Mutations in an antibody Fv against a Colwelliaceae DUF3630 family protein

Target, the DUF3630 family protein (residues written without a prefix): MTIAETLKISTVELVNQTSLQITFVKGWYQEDIPLLTSLVLSLLKDHYLIETIQGADREYTRFKWQGDYFMLNFECYSESCWIENETKANIPLLNLIKQYIETT

Starting Fv (heavy chain H:, light chain L:, each numbered sequentially): VH: QVQLLESGAVLARPGTSVKISCKASGFTIADHYMHWVKQRPGQGLEWIGGNFAGLGSTMYDPKFQGRVTITADTSTSTVFMELSSLRSEDTAVYYCARFTLFSGSYWGQGTLVTVSS VL: DIQMTQSPSSLSASVGDRVTITCKASQDILGVLSWYQQKPEKAPKSLIYYADNLDDGVPSRFSGSGSGTDYTLTISSLQPEDFATYYCLQILGYPRTFGGGTKVEIK

Modelled complex:
């Protein structure tokens, strides 16, 4: 399976002002998460990767961008991917991430 | 709907500066990098830099760093490029552009800058 | 910097021919690439965004494909209005970089 052929973002949408939902063009499996993480974070110039935590059907990566802390989450059963602030107090920064990814 | 309208052609002398503009309509310029692209006569396209006003971010190709200033006025929906210490090799058409990941790009009509002694 | 090597630099083809233009990136660009058409004395026109998405109003004979470092623009049946210069642009890394261009001439 060629992961690069399935590694493409379809949508980036801010949901409930607390979650930046990301979808991909094709379905993905747990083994794809490292490359999907790399794809998403590669679009955020000057991000700083802090740690990756792997669970049974979930994985999240903590990262810093523009002075604030975020989590990039993957949940395998729902095929969900989203970014959220660690504190959830800073909604405007999630919208800025959305804009930054969309404008190239 | 989306339109980028650039300022008119400029004839300039070597060693002077030029400032050209790009007026945007149909979208909010603060939400995007607004780019400038150079094309010398008969040559390919060359990226100069871009400004994302909402982030306060400006990026330049190192080849132009120090001679180019890209700014934006969000109240007039206008992006500017100022090029200083003009040389003959700066004779080119300069395009403003908006690139996006999830839709097509838009380009201004181009501004011819001619540098002659 | 990410180098974009576009080939061929020029080609001649007949109306109805299948035309293929390639861009090779010096590193993985994750599909973050667009294709443009430029006619003499005109601004570039968007054809393909995000590797393989056809822009609005672009004829379906145009298509994009590729991944990783290798990308292709295909014109399935060349028309007289398709003679132009074509460029790829990578928009993942800074500086943004164009391919050198491909001039398509009608025989």
């Amino acid at each position: 399976m060629t992961i690069a052929e399935t590694l493409k973002i379809s949508t980036v949408e801010l949901v409930n002002q607390t979650s930046l939902q990301i979808t991909f063009v094709k379905g993905w499996y747990q083994e794809d998460i490292p490359l999907l993480t790399s794809l998403v974070l590669s679009l955020l110039k000057d991000h700083y990767l802090i740690e990756t935590i792997q669970g049974a059907d979930r994985e999240y990566t903590r990262f810093k961008w523009q002075g604030d802390y975020f989590m990039l989450n993957f949940e395998c059963y729902s095929e969900s991917c989203w970014i959220e602030n660690e504190t959830k107090a800073n909604i405007p920064l999630l919208n800025l991430i959305k804009q930054y990814i969309e404008t190239t | 709907q989306v339109q980028l309208l650039e300022s008119g052609a400029v004839l300039a002398r070597p060693g002077t500066s030029v400032k050209i503009s790009c007026k945007a309509s149909g979208f909010t310029i603060a939400d995007h990098y607004m780019h400038w692209v150079k094309q010398r006569p008969g040559q390919g396209l060359e990226w100069i830099g871009g400004n994302f006003a909402g982030l306060g971010s400006t990026m330049y190709d190192p080849k132009f760093q120090g001679r180019v200033t890209i700014t934006a006025d969000t109240s007039t929906s206008t992006v500017f490029m100022e090029l200083s210490s003009l040389r003959s090799e700066d004779t080119a058409v300069y395009y403003c552009a908006r690139f996006t990941l999830f839709s097509g790009s838009y380009w201004g009509q181009g501004t011819l800058v001619t540098v002659s002694s | 910097d990410i180098q974009m090597t576009q080939s061929p630099s020029s080609l001649s083809a007949s109306v109805g021919d299948r035309v293929t233009i390639t861009c090779k990136a010096s590193q993985d660009i994750l599909g973050v690439l667009s294709w443009y058409q430029q006619k003499p004395e005109k601004a570039p026109k968007s054809l393909i965004y995000y590797a393989d998405n056809l822009d609005d109003g672009v004829p379906s004979r145009f298509s994009g494909s590729g991944s990783g470092t290798d990308y292709t623009l295909t014109i399935s049946s060349l028309q007289p209005e398709d003679f132009a210069t074509y460029y790829c642009l990578q928009i993942l890394g800074y500086p943004r970089t164009f391919g050198g261009g491909t001039k398509v001439e009608i025989k």

None of these binders has been made or tested, and all structures and binding effects are computed.

1. H:F52L + L:N53D. In the starting design, H:Phe52 rests against the target's Tyr100 and Thr103, while L:Asn53 only grazes Lys8. With these mutations, predicted affinity falls sharply, and neither is kept. L:Asp53 forms a salt bridge with Lys8, but H:Leu52 reaches only Tyr100. The lost packing may outweigh the new charge pair.

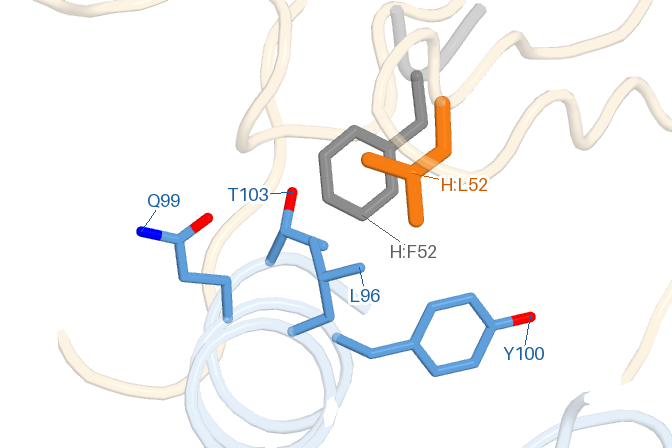
H:F52L beside Tyr100 and Thr103, with the old side chain in gray, the new one in orange and target residues in blue. Each close-up shows one of several predicted models, with close polar atoms joined by dashes; a bond that most other predictions lack is treated as absent in the text.

2. H:L55T + H:F99W. H:Leu55 lies against Gln66 and Tyr100, and H:Phe99 shares a backbone hydrogen bond with Thr104, the last residue of the target chain. The modeled complex suggests that this mutant binds much more loosely than the starting design. It cannot be placed reliably, so its contacts are unknown. Threonine offers less nonpolar surface and tryptophan needs more room, and either could be responsible.

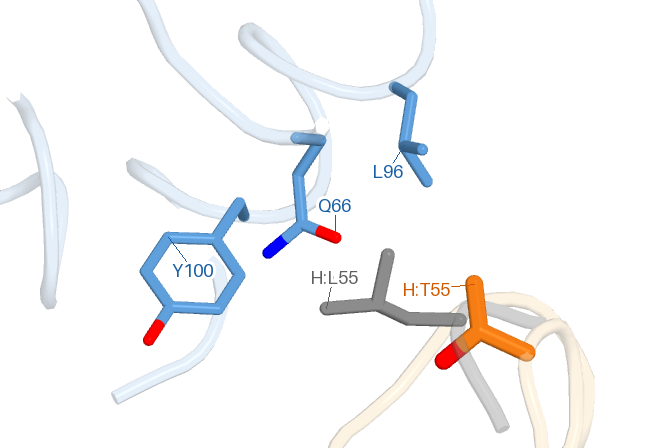
H:L55T near Gln66, Leu96 and Tyr100, overlaid on the earlier design's pose.

3. H:M59W + H:L101H. H:Met59 contacts Lys45, while H:Leu101 makes a backbone hydrogen bond with Glu102 and leans on Thr104. The model says the pair greatly weakens the interface, and it finds no dependable binding position. A rigid indole in place of flexible methionine, or a polar ring in place of leucine, may fit poorly.

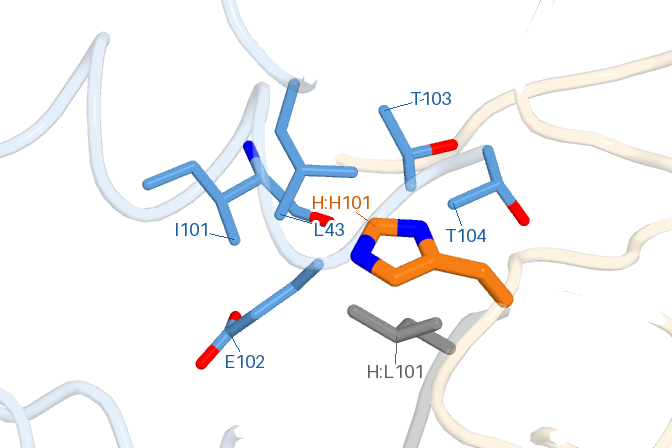
H:L101H near Leu43, Glu102 and Thr104, overlaid on the earlier design's pose.

4. H:F52Y + H:L101T. H:Phe52 covers Tyr100 and Thr103, and H:Leu101 meets Glu102 and Thr104, so both hold the target's C-terminal stretch. With these mutations, computed affinity drops steeply, and the arrangement of the complex becomes uncertain. The added hydroxyl at H:52 may lack room, or the short, branched threonine may be a poor substitute for leucine.

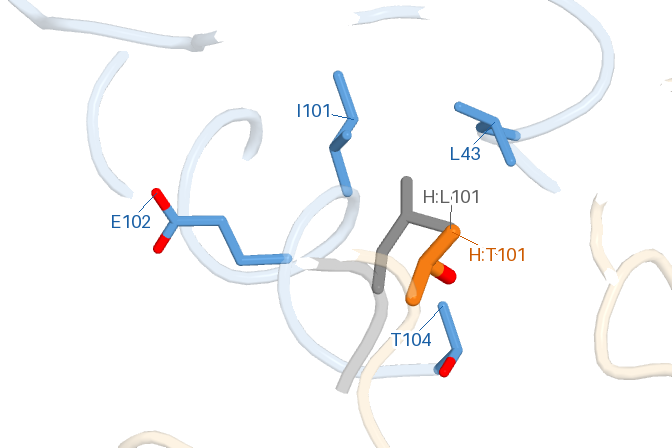
H:L101T near Leu43, Glu102 and Thr104, superimposed on the earlier design's pose.

5. H:D31Q + H:T100L. H:Asp31 sits against Gln99, and H:Thr100 brushes Glu102 and Thr104. The modeled complex suggests looser binding than in the starting design, still the best so far. H:Gln31 stays on Gln99, H:Leu100 meets Thr103, and L:Ser67 gains contact with Thr6. However, L:Arg96 loses its hydrogen bond to the Thr104 backbone, so the larger leucine may be nudging the target's tail out of place.

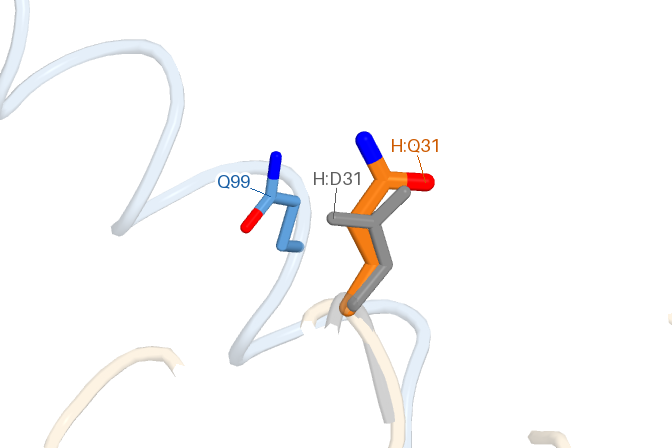
H:D31Q beside the target's Gln99.

6. H:D31G + L:Y50N. H:Asp31 contacts Gln99, while L:Tyr50 lies along Lys8 and Ile9 and hydrogen bonds to both. The model says these mutations weaken the interface severely. The new contacts cannot be assigned with confidence. Asparagine probably cannot cover the target's loop as tyrosine does, though glycine also removes a contacting side chain and adds flexibility.

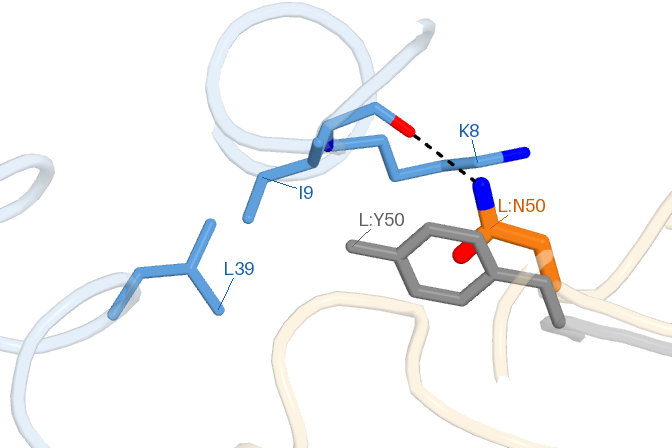
L:Y50N with the target's Lys8, Ile9 and Leu39.

7. L:I91G + L:Y94F. In CDR-L3, L:Ile91 touches Thr104 and L:Tyr94 lies against Lys45. With this pair, predicted affinity falls a long way, and no trustworthy pose emerges. Glycine may leave a cavity or make the loop too mobile, but the missing tyrosine hydroxyl could also matter.

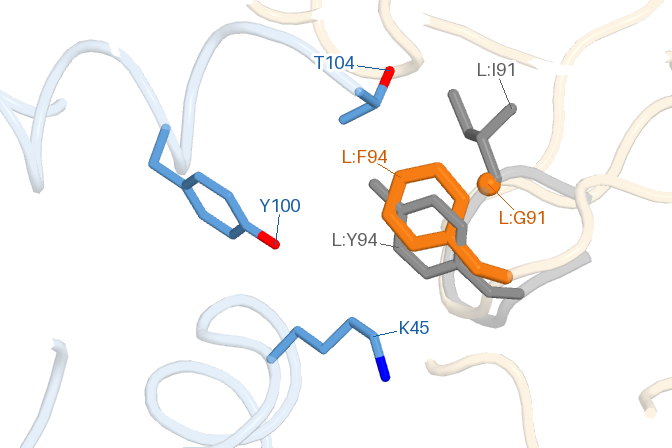
L:I91G + L:Y94F near Lys45, Tyr100 and Thr104, overlaid on the earlier design's pose.

8. H:L101N + L:Y50W. H:Leu101 holds Glu102 and Thr104, and L:Tyr50 holds Lys8 and Ile9. Modeling suggests much looser binding than in the best design so far, with the binder's position unresolved. Asparagine gives up leucine's nonpolar surface, and tryptophan, although aromatic, cannot reproduce tyrosine's shape or hydroxyl. Both patches may suffer.

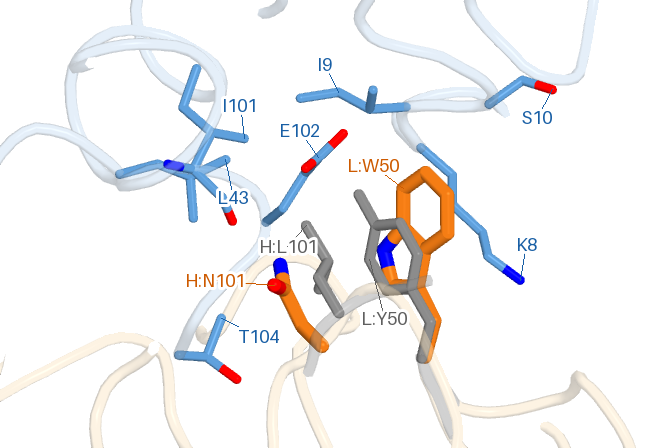
H:L101N + L:Y50W near Lys8, Ile9, Glu102 and Thr104, laid onto the earlier design's pose.

9. H:H32N + L:I91A. H:His32 has only a glancing contact with Thr103, while L:Ile91 presses on Thr104. The model says this mutant strengthens the interface, and both mutations are carried forward. H:Asn32 remains at the edge of Thr103, L:Ala91 just reaches Thr104, and L:Ser67 gains contact with Thr6. These contacts do not clearly explain the gain. Alanine may give the target's tail room without the flexibility of glycine.

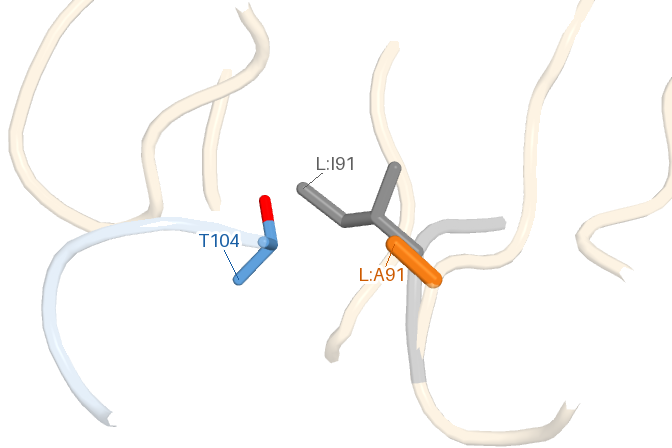
L:I91A beside the target's Thr104.

10. L:L30M + L:Y50L. L:Leu30 meets Leu39 on a target helix, and L:Tyr50 engages Lys8 and Ile9. With these mutations, expected affinity falls far below that of mutant 9, and the binding geometry is uncertain. Leucine has neither a ring nor a hydroxyl. Together with mutants 6 and 8, this points to a need for L:Tyr50, although it is never changed alone.

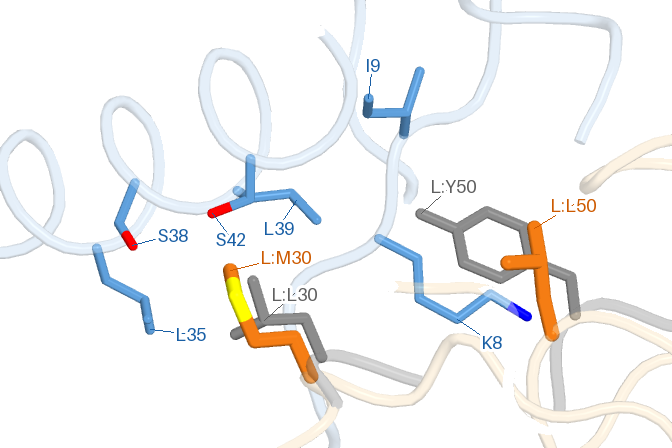
L:L30M + L:Y50L near Lys8, Ile9 and Leu39, overlaid on the earlier design's pose.

11. L:N53D + L:Y94W. L:Asn53 is just within reach of Lys8, and L:Tyr94 rests on Lys45. The modeled complex suggests tighter binding than in mutant 9, making this the best design so far and the base for further mutations. L:Asp53 joins L:Asp52 in salt bridging to Lys8, and L:Trp94 stays against Lys45. L:Ala91 settles onto Thr104, while H:Leu55 loses a contact with Trp65. The charge pair and the broader ring along the lysine's aliphatic chain may both help, though the same salt bridge does not rescue mutant 1.

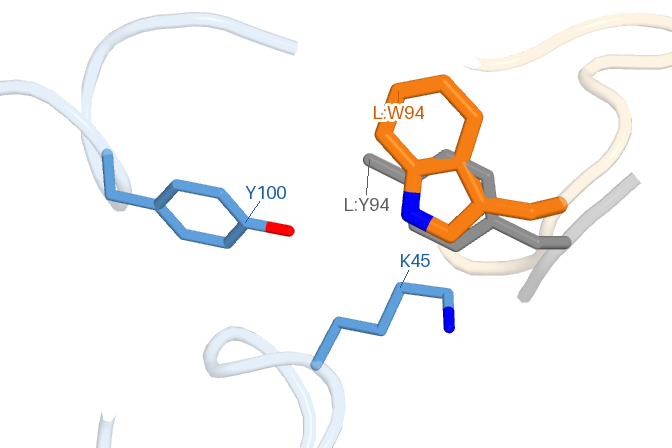
L:Y94W with the target's Lys45 and Tyr100.

12. H:L101I + L:W94L. H:Leu101 bonds to the Glu102 backbone and contacts Thr104, and L:Trp94 covers Lys45. The model says the pair weakens the interface greatly, and the binder shifts on the target. H:Ile101 keeps the backbone bond but lies against Leu43 and Glu102 instead of Thr104, while L:Leu94 finds no lasting partner. The lost ring and the altered branching are both plausible causes.

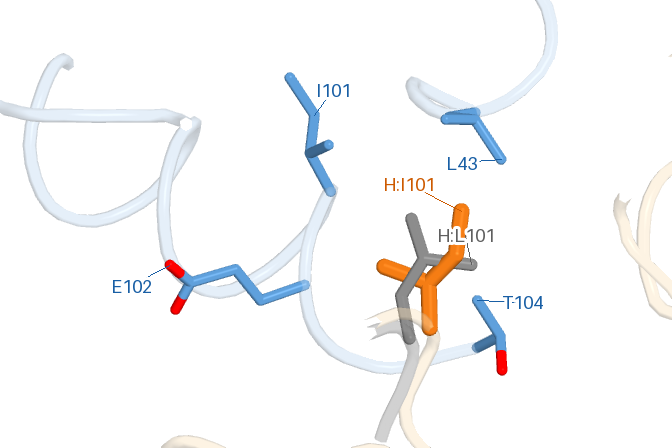
H:L101I among Leu43, Ile101, Glu102 and Thr104.

13. H:Y33K + L:V32I. H:Tyr33 contacts Tyr100 and bonds through its backbone to Thr103, while L:Val32 skims Leu43 and Thr104. With these mutations, predicted affinity stays about where it was, and they are not kept. H:Lys33 retains the backbone bond, adds hydrogen bonds to the Tyr100 and Thr103 backbones, and lies along both residues and Thr104. L:Ile32 closes on Leu43. H:Asn32 gains packing with Thr103 as H:Phe52 loses it, and H:Leu55 regains Trp65. The cost of burying a charge may cancel the added contacts.

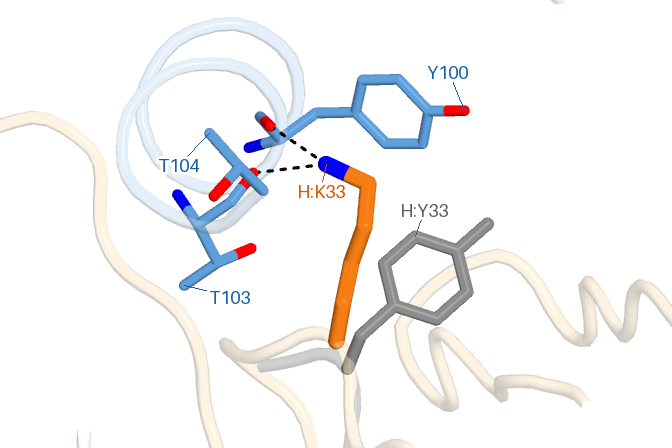
H:Y33K beside Tyr100, Thr103 and Thr104.

14. H:N32H + L:R96K. H:Asn32 lightly touches Thr103, and L:Arg96 hydrogen bonds to the Thr104 backbone. The modeled complex suggests essentially unchanged binding, so mutant 11 stays in place. H:His32 is just as peripheral, L:Lys96 only grazes Thr104, and L:Ala91 loses its packing there. The hydrogen bond appears dispensable, perhaps because lysine preserves a positive charge near the chain's end.

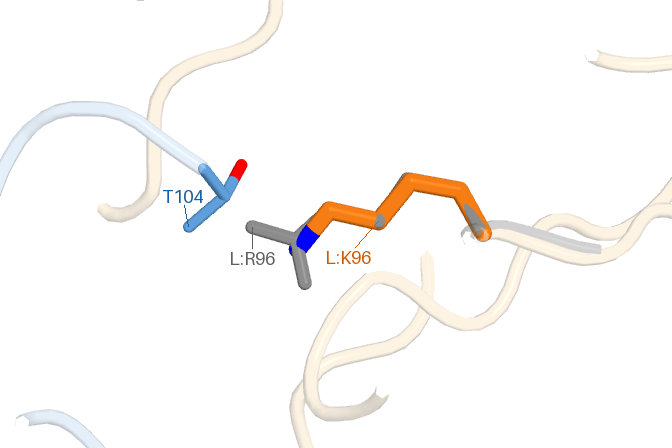
L:R96K beside the target's Thr104.

15. H:F52D + H:T100V. H:Phe52 now spans Leu96, Gln99, Tyr100 and Thr103, while H:Thr100 makes faint contact with Glu102 and Thr104. The model says this mutant has a far weaker interface, and it cannot settle on a pose. A small charged group replacing a broad nonpolar ring is the likelier cause, though valine also removes a hydroxyl.

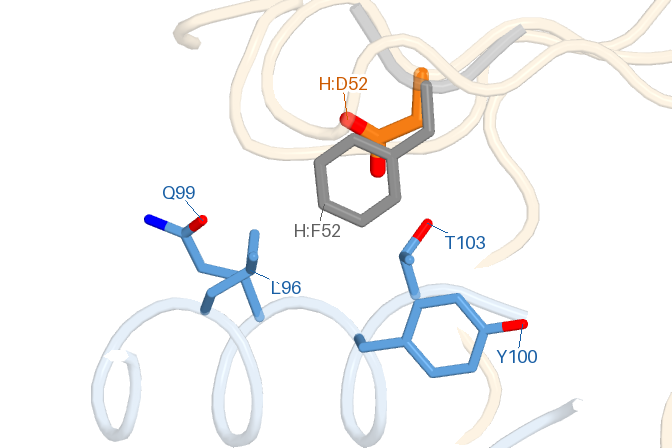
H:F52D near Leu96, Gln99, Tyr100 and Thr103, overlaid on the earlier design's pose.

16. H:N32H + L:D53Y. H:Asn32 borders Thr103, and L:Asp53 pairs with Lys8. With these mutations, computed affinity falls sharply, leaving no reliable picture of the contacts. Since H:N32H is tolerated in mutant 14, suspicion falls on the tyrosine. It cannot form the salt bridge, and its bulk probably matters too, because earlier designs accommodate neutral asparagine here.

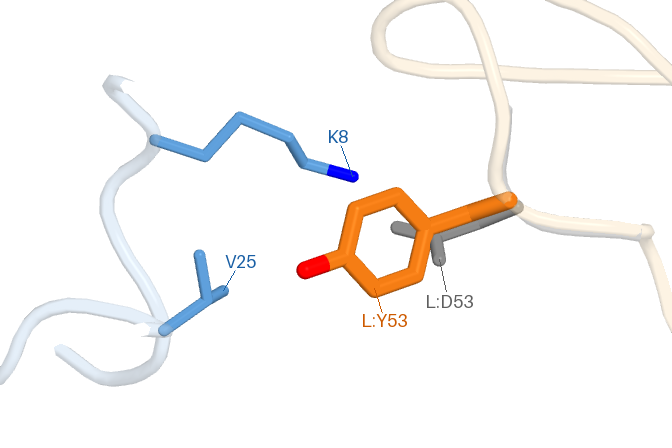
L:D53Y near Lys8 and Val25, superimposed on the earlier design's pose.

17. H:F102L + L:L30F. H:Phe102 nestles against Ile9, Val12 and Glu102, and L:Leu30 contacts Leu39. The modeled complex suggests binding about equal to that of the best design so far, which is retained. H:Leu102 only skims its patch, whereas L:Phe30 spreads over Ser38, Leu39 and Ser42. H:Tyr33 gains packing with Thr103 and L:Leu92 with Leu43, and the H:Thr100 backbone bonds to Thr104. These gains may offset the loss at H:102.

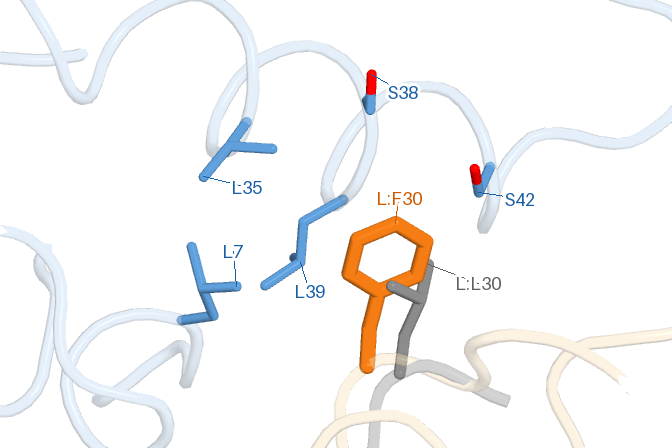
L:L30F beside Ser38, Leu39 and Ser42.

18. H:D31R + L:D52Q. H:Asp31 touches and hydrogen bonds to Gln99, and L:Asp52 forms a salt bridge with Lys8. The model says the pair weakens the interface. H:Arg31 keeps both interactions with Gln99 and reaches Leu96, but L:Gln52 scarcely meets Lys8. H:Tyr33 gains a hydrogen bond to Tyr100, H:Leu55 regains Trp65, and L:Ala91 loses its packing with Thr104. The missing salt bridge probably costs more than the new contacts return.

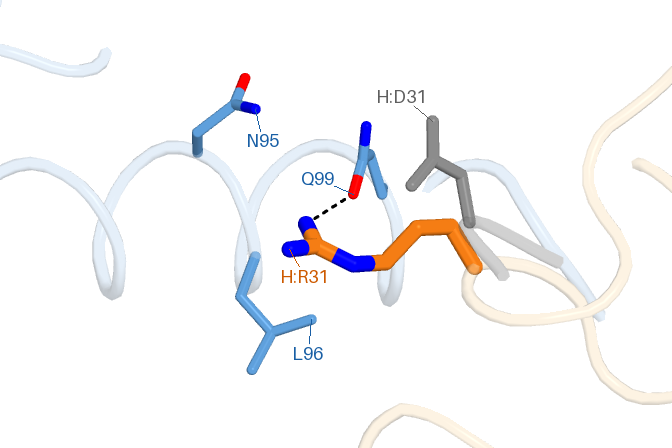
H:D31R beside Asn95, Leu96 and Gln99.

The best design overall is mutant 11, which carries H:H32N + L:N53D + L:I91A + L:Y94W. It is predicted to bind far better than the starting design, and its interface is modeled with confidence.

Final sequence: VH: QVQLLESGAVLARPGTSVKISCKASGFTIADNYMHWVKQRPGQGLEWIGGNFAGLGSTMYDPKFQGRVTITADTSTSTVFMELSSLRSEDTAVYYCARFTLFSGSYWGQGTLVTVSS VL: DIQMTQSPSSLSASVGDRVTITCKASQDILGVLSWYQQKPEKAPKSLIYYADDLDDGVPSRFSGSGSGTDYTLTISSLQPEDFATYYCLQALGWPRTFGGGTKVEIK

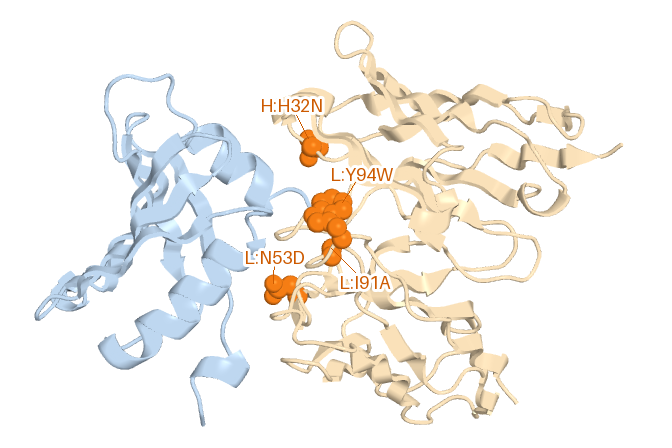
The final complex, with the target in pale blue, the binder in pale orange and side chains that differ from the start as orange spheres.

The predictions favor a binder that holds the target's last helix and tail, from Leu96 to Thr104. H:Tyr33, H:His35, H:Phe99 and H:Leu101 supply hydrogen bonds to the tail, while phenylalanine at H:52 and leucines at H:55 and H:101 supply nonpolar packing. A small side chain, alanine, appears to suit L:91 beside Thr104. Around Lys8 and Ile9, the predictions favor tyrosine at L:50 and aspartates at L:52 and L:53. Against Lys45, they favor a large aromatic residue at L:94.

Mutants that replace L:Tyr50, H:Phe52 or H:Leu101 all have much poorer predicted binding, even with similar side chains. Glycine at L:91, leucine at L:94, a bulky ring at L:53 and loss of negative charge beside Lys8 also look best avoided. There seems to be more latitude at H:32, H:33, H:102, L:30, L:32 and L:96. Because every mutant changes two positions, each of these single-residue preferences remains an inference.